# Reading the interface between a minibinder and an ArsR family regulator

The surface covered by this binder belongs to an ArsR family transcriptional regulator from Micrococcales. It runs from a pair of strands, across a loop and its flanking helices, to a further helix and the loop beyond it, mixing acidic side chains with exposed backbone and small nonpolar patches. The minibinder has 76 residues arranged in three helices.

Target sequence: MSTTTLTHVSALSRLGHALSDDTRTRILLALRDGPARPSALAGELGVSKQVMSNQLACLRGCGLVTTTAEGRNVWYALADPRLGQTLGELLELTLTIDPDCRSAAGCTCA

Starting binder sequence: QSPIELMLERNREALEDGIMTKKQLIERLKHMIDMRKRYVKILEKKGSKHAKAKAKDLKEQIKMIKKDLKEVKAMN

Computed backbone of the complex, before any changes:
Amino acid sequence: MSTTTLTHVSALSRLGHALSDDTRTRILLALRDGPARPSALAGELGVSKQVMSNQLACLRGCGLVTTTAEGRNVWYALADPRLGQTLGELLELTLTIDPDCRSAAGCTCA
Amino acid sequence: QSPIELMLERNREALEDGIMTKKQLIERLKHMIDMRKRYVKILEKKGSKHAKAKAKDLKEQIKMIKKDLKEVKAMN
């Protein structure tokens, strides 16, 4: 159900936009493996804490992740387990199409 | 520490901090193994030497996850 989206096409496009950044995609894929604090994700992905904080804020604003506070720690998780399942199927599809992950050589979309 | 070791550590922290139950962690670890096995199968059947190297890395990750799963199952 969409409360701010005019159509289901627009909602799907917003997910596609979130996935257009490699770091955002890596974060979402990592959260399939469980909830995480920002510092743990930053270490896992090899990015600065500032970059991680900014990207997590973007993903939360897009509705793709949620937070749980525990003391002074904030834990991030995928907003819905079906998102994790869907991302897994998408990755499986891309591996089937391009098992070497060499290129989307013909991809000229901006 | 490698990315897989860091991931396993944060899952243990999530358990210790009450973010996940033991049952949830066990189910998540099983899912992580299953998913990687499916990717390995694809990469080994269709891939070149590069894809097979990635499959080998995934197999090593599976071993580490299986060890962690065994340890988690042994918890009280």

All structures and changes in binding described here are computed predictions, not measurements. Each trial makes one or two substitutions in the reference, the best binder so far, and is compared with it. Substitutions carry forward only when a variant becomes the new reference.

## The target's loops and strand face

What happens to the starting design with R10K+A51D? It ranks far worse, and the variant cannot be placed reliably on the target. In the reference, binder Arg10 in helix 1 hydrogen-bonds to the backbone of target Ala30, Gly34 and Pro35 and forms a salt bridge with Glu44, while the backbone of binder Ala51 bonds to target Asp100. Lysine may be unable to reproduce arginine's spread of bonds, and aspartate may repel Asp100, but their effects cannot be separated.

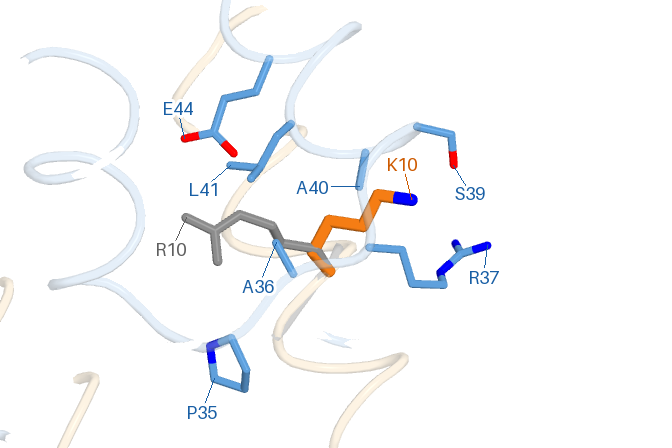
R10K, laid onto the reference pose near target Pro35, Ala36 and Glu44, with the old side chain gray, the new one orange and target residues blue. In every panel, a dashed line is a polar contact in that particular model; only those that persist from model to model count as bonds in the text.

How does H50K fare in helix 3? It is predicted to be harmless. Binder His50 rests against target Asp100, whereas lysine only grazes it, and binder Lys46 picks up a contact with target Thr96. Placing a positive charge near an acid does not guarantee a salt bridge.

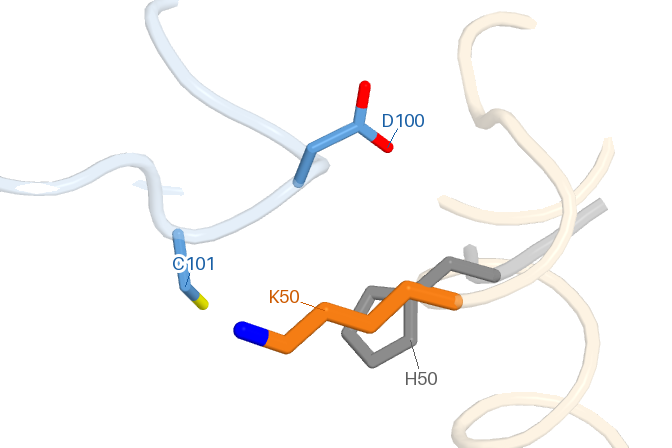
H50K beside target Asp100 and Cys101.

What does R28H+M35Q do in helix 2? The ranking stays about level. Binder Arg28 bonds to the backbone of target Arg32 and lies against Asp33 and Gly34; histidine keeps that packing and bonds to the backbone of all three. Binder Gln35 replaces methionine's packing against target Arg32 with a hydrogen bond. Meanwhile binder Leu6 and Met7 lose touch with target Glu44, perhaps offsetting the new bonds.

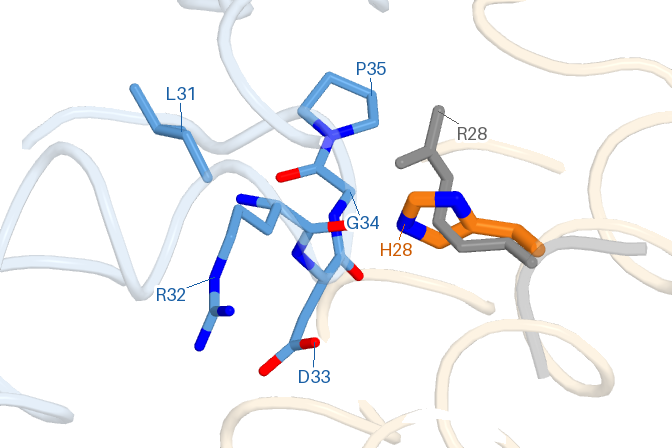
R28H beside target Arg32, Asp33 and Gly34.

Does shortening an acid with E13D matter? Predicted binding is essentially unchanged. Binder Asp13 keeps glutamate's salt bridge to target Arg37 but no longer reaches Trp75, which suggests that this particular contact with the ring is dispensable.

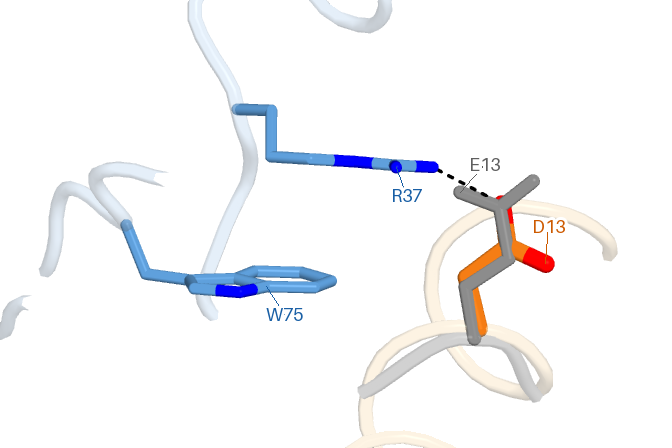
E13D with target Arg37 and Trp75.

What comes of A74K, near the end of helix 3? The variant ranks about the same. Neither alanine nor lysine at binder position 74 makes a lasting contact with the target, so the added charge has no evident partner there.

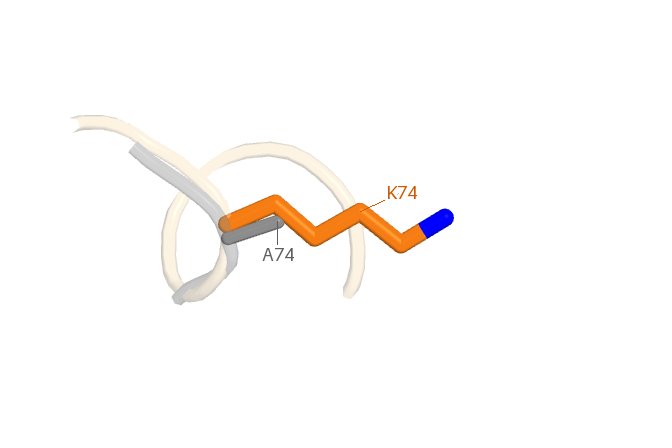
A74K, with no target residue near enough to draw.

How does the loop after helix 1 respond to I19V? The substitution is predicted to be harmless. Binder Ile19 sits against target Pro35, Glu70 and Trp75, and the smaller, similarly branched valine touches the same residues. Binder Glu13 loses its contact with target Trp75, again at no apparent cost.

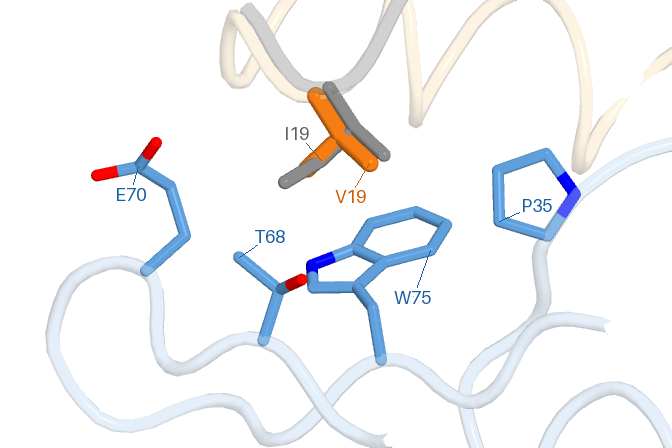
I19V among target Pro35, Thr68, Glu70 and Trp75.

## The Asp33 loop and the helices around it

What if R10E reverses a charge in helix 1? The design is predicted to bind far more weakly, and no dependable bound arrangement emerges. Glutamate cannot donate the hydrogen bonds that binder Arg10 gives to the target backbone, and it probably repels target Glu44. Because the substitution stands alone, it ties the loss to position 10.

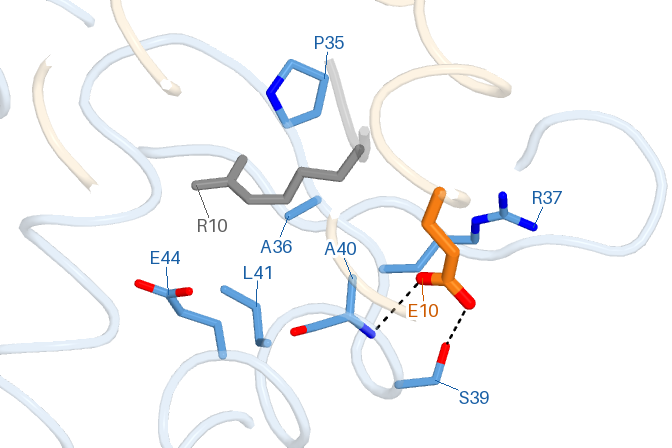
R10E near target Pro35, Ala40 and Glu44.

Where does N11L+R28K land? It ranks worse. Binder Leu11 touches target Asp33 and Gly34 but gives up asparagine's bond to the Asp33 backbone. Binder Lys28 still bonds to the backbone of target Arg32 yet loses Gly34, and binder Glu13 slips off target Trp75. Either substitution could loosen the fit around this loop.

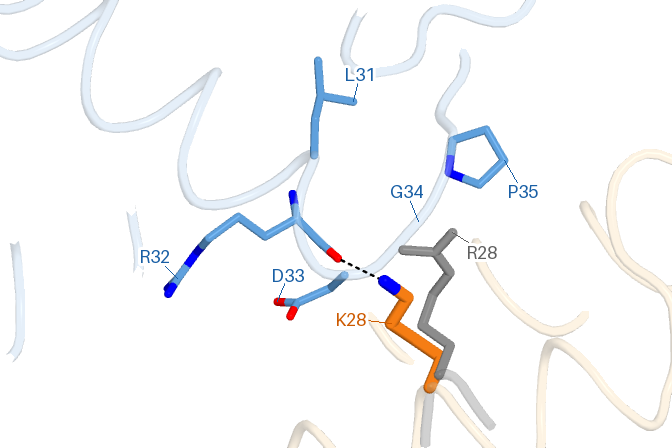
R28K alongside target Arg32, Asp33 and Gly34.

What is the effect of R10I+M35Y? The pair is predicted to be very harmful, leaving no trustworthy complex to inspect. Isoleucine offers neither the charge nor the hydrogen bonds of binder Arg10, consistent with the earlier replacements there. A bulky tyrosine in place of binder Met35, next to target Arg32, may also contribute.

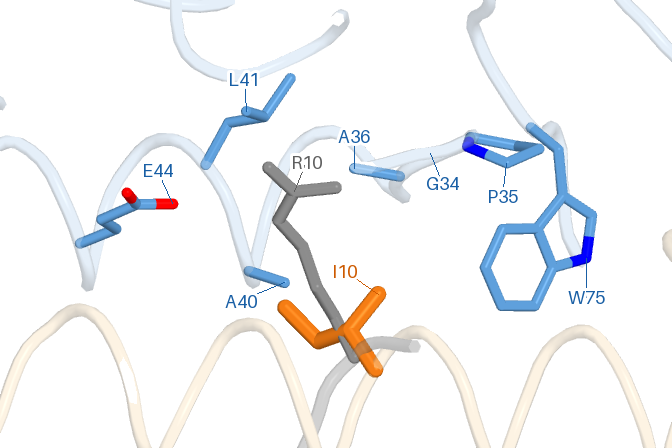
R10I near target Gly34, Pro35 and Glu44.

How does helix 2 take R28V+I42N? The variant is predicted to bind more weakly. Binder Val28 touches only target Asp33, losing Gly34 and the bond to the Arg32 backbone. Binder Ile42 lies against target Glu92 and Leu95, whereas polar asparagine merely brushes Glu92. Binder Tyr39 also loses its bond to the backbone of target Gly88, so the cost may come from either patch or both.

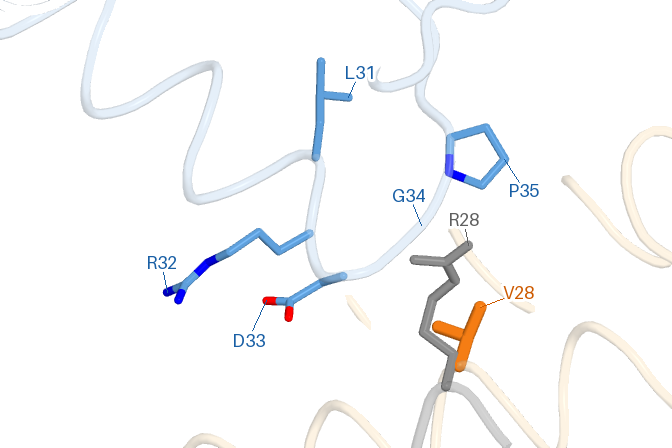
R28V facing the target stretch from Leu31 to Pro35.

## Along the binder's second and third helices

What follows from R38H+L43F? The ranking hardly moves. Binder Arg38 forms salt bridges with target Glu89 and Glu92, while histidine makes a hydrogen bond to Glu92. At binder position 43, leucine's contact with target Pro99 gives way to phenylalanine's with Leu95, and binder Tyr39 loses its packing against target Glu92. This region seems to accept more than one arrangement.

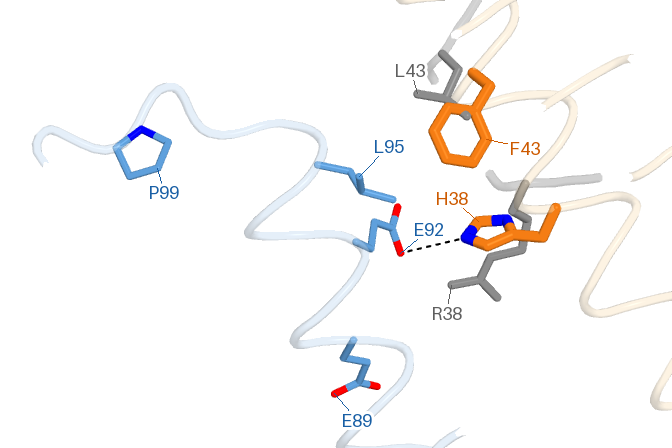
R38H+L43F with target Glu89, Glu92, Leu95 and Pro99.

How does M32I+L58Y compare? It ranks far better and becomes the reference. Binder Ile32 rests on target Asp33 as methionine does, and neither residue at binder position 58 holds a target contact. Binder Ile42 gains target Thr96, while binder Tyr39 loses its bond to target Gly88. These small shifts do not explain the gain. Better packing within the binder is possible, but neither substitution can be credited alone.

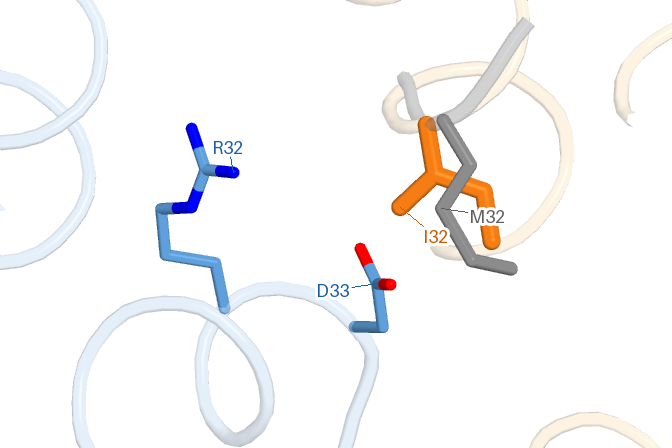
M32I next to target Arg32 and Asp33.

What does adding leucines with P3L+A51L do? It is predicted to be harmful. Binder Leu3 settles against target Glu44, which proline only skims. Binder Leu51 touches target Pro99 and Asp100, but alanine's backbone bond to Asp100 disappears, and binder Ile42 and Leu43 lose target Thr96 and Pro99, respectively. The larger residue at 51 may disturb this end of the interface, though it is not tested alone.

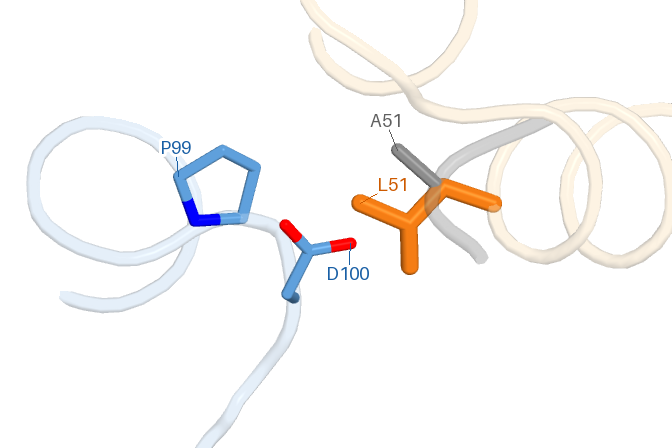
A51L beside target Pro99 and Asp100.

Does the charge reversal E71K in helix 3 register? The variant ranks level with the reference. Binder position 71 has no persistent target partner as glutamate or lysine, so extra positive charge this far from the acidic surface seems to offer little.

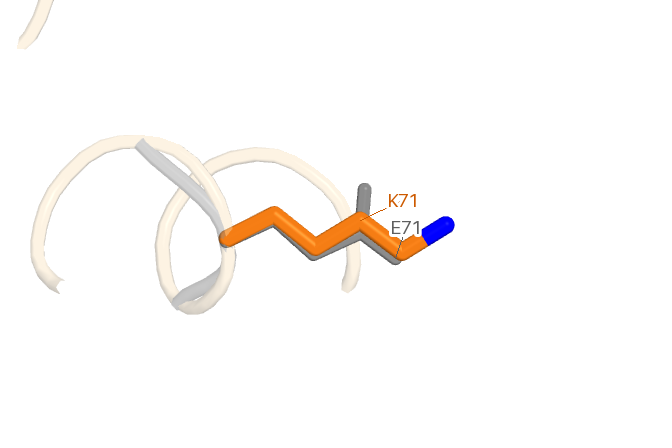
E71K, with no target residue within drawing distance.

What about R28D+Y58V? Predicted binding is far weaker, with no credible placement on the target. Aspartate would remove the backbone bond made by binder Arg28 and bring a negative charge near target Asp33. Valine also removes the recently added binder Tyr58, so both changes are plausible causes.

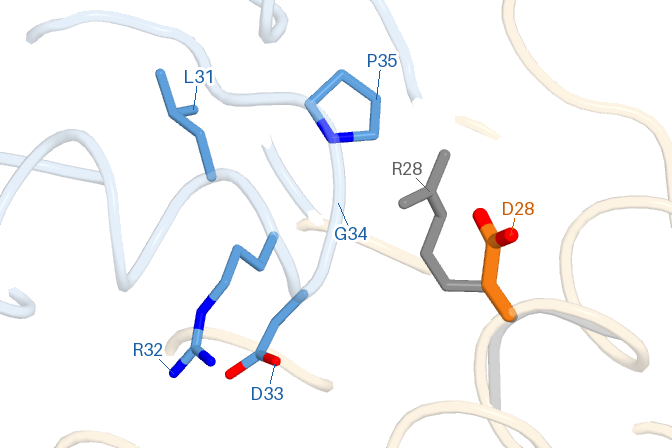
R28D, laid onto the reference pose near target Arg32, Asp33 and Gly34.

How does L29Y in helix 2 turn out? The design is predicted to bind far more tightly and becomes the reference, keeping M32I+L58Y. Neither leucine nor tyrosine at binder position 29 steadily touches the target. Elsewhere, binder Met35 moves from target Arg32 to Gly88, binder Tyr39 regains its bond to the Gly88 backbone, and binder Ile42 leaves target Thr96. The effect appears indirect, perhaps through the way helix 2 is seated.

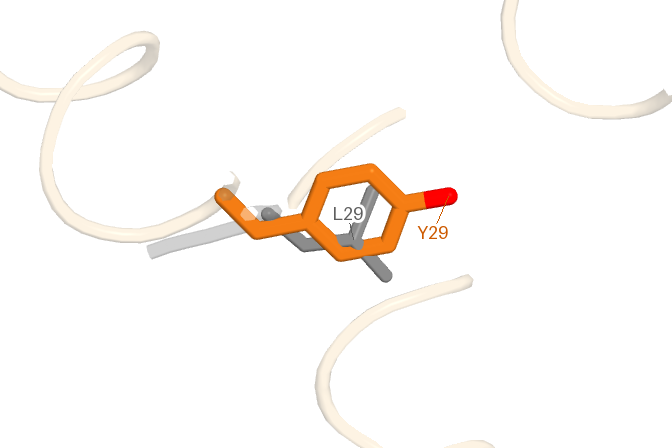
L29Y, with no target residue close enough to show.

What happens when I32K puts a positive charge opposite target Asp33? It ranks far worse. Binder Lys32 keeps isoleucine's packing against that aspartate and adds both a salt bridge and a bond to its backbone, while binder Arg28 loses its own contact with it. Lysine may compete with Arg28 or sacrifice nonpolar packing within the binder; the new bonds alone would suggest the opposite outcome.

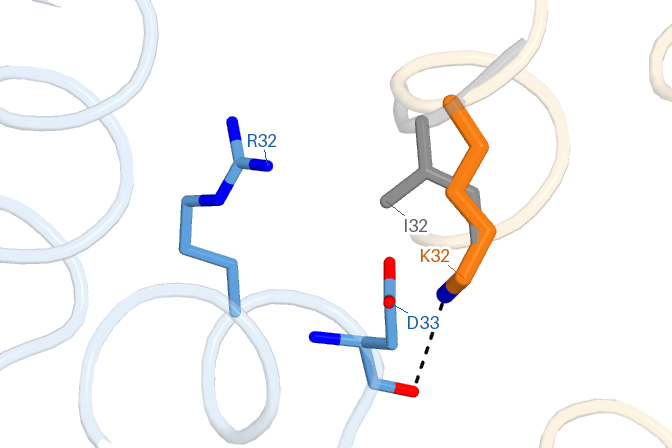
I32K with target Arg32 and Asp33.

What results from I19M+R38L? The pair is predicted to be very harmful. Binder Met19 keeps target Trp75 but trades Pro35 and Glu70 for Thr68. Binder Leu38 still touches target Glu92 but cannot form arginine's salt bridges to Glu89 and Glu92, and binder Met35 loses target Gly88. Since valine at 19 and histidine at 38 are tolerated in earlier variants, the cost may lie in losing a branched shape, a polar partner for the acids, or both.

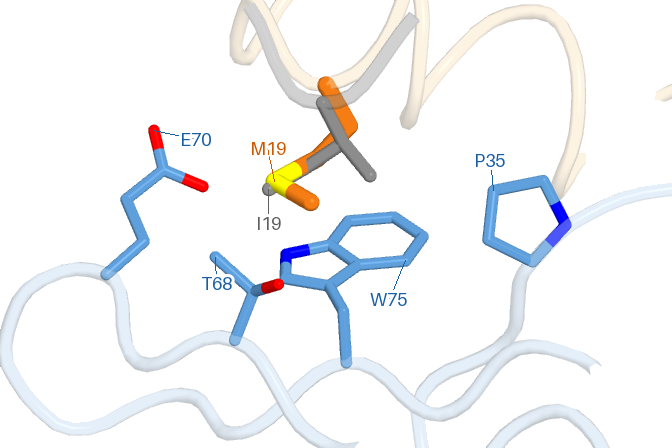
I19M among target Pro35, Thr68, Glu70 and Trp75.

## The interface as a whole

The best design carries L29Y+M32I+L58Y and ranks far better than the start, with a confidently predicted interface.

Its sequence: QSPIELMLERNREALEDGIMTKKQLIERYKHIIDMRKRYVKILEKKGSKHAKAKAKDYKEQIKMIKKDLKEVKAMN

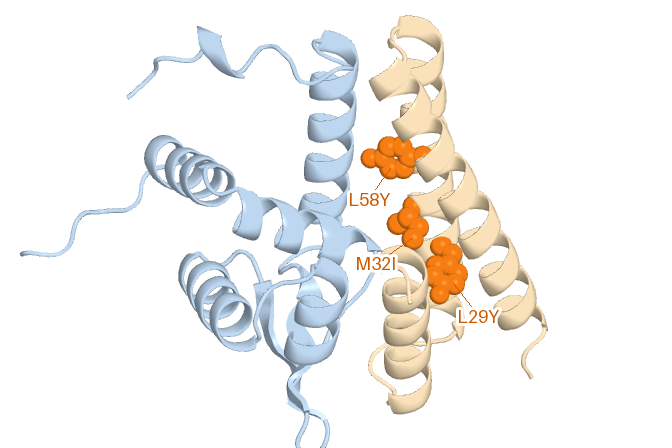
The final complex, with the target pale blue, the binder pale orange and the side chains of L29Y+M32I+L58Y as orange spheres.

The predictions favor a binder that donates hydrogen bonds to the target backbone between Ala30 and Pro35. Binder Arg10 has the clearest support, since every variant lacking it ranks far worse. Binder Asn11 and Arg28 serve the same stretch, though the evidence comes from paired substitutions, in one of which histidine is tolerated at 28.

Elsewhere, they favor a branched nonpolar residue at binder position 19 against target Pro35 and Trp75, either acid at 13 opposite target Arg37, and a hydrogen-bond donor at 38 facing target Glu92. The best design also keeps binder Tyr39 and Ile42 against target Leu95, and a small Ala51 beside target Asp100. Binder Tyr29 is predicted to help without a steady target contact, and Ile32 and Tyr58 are favored as a pair.

The predictions argue against acids at binder position 10, and probably at 28 and 51, against lysine at 32, and against trading hydrogen bonds involving backbone for nonpolar contact.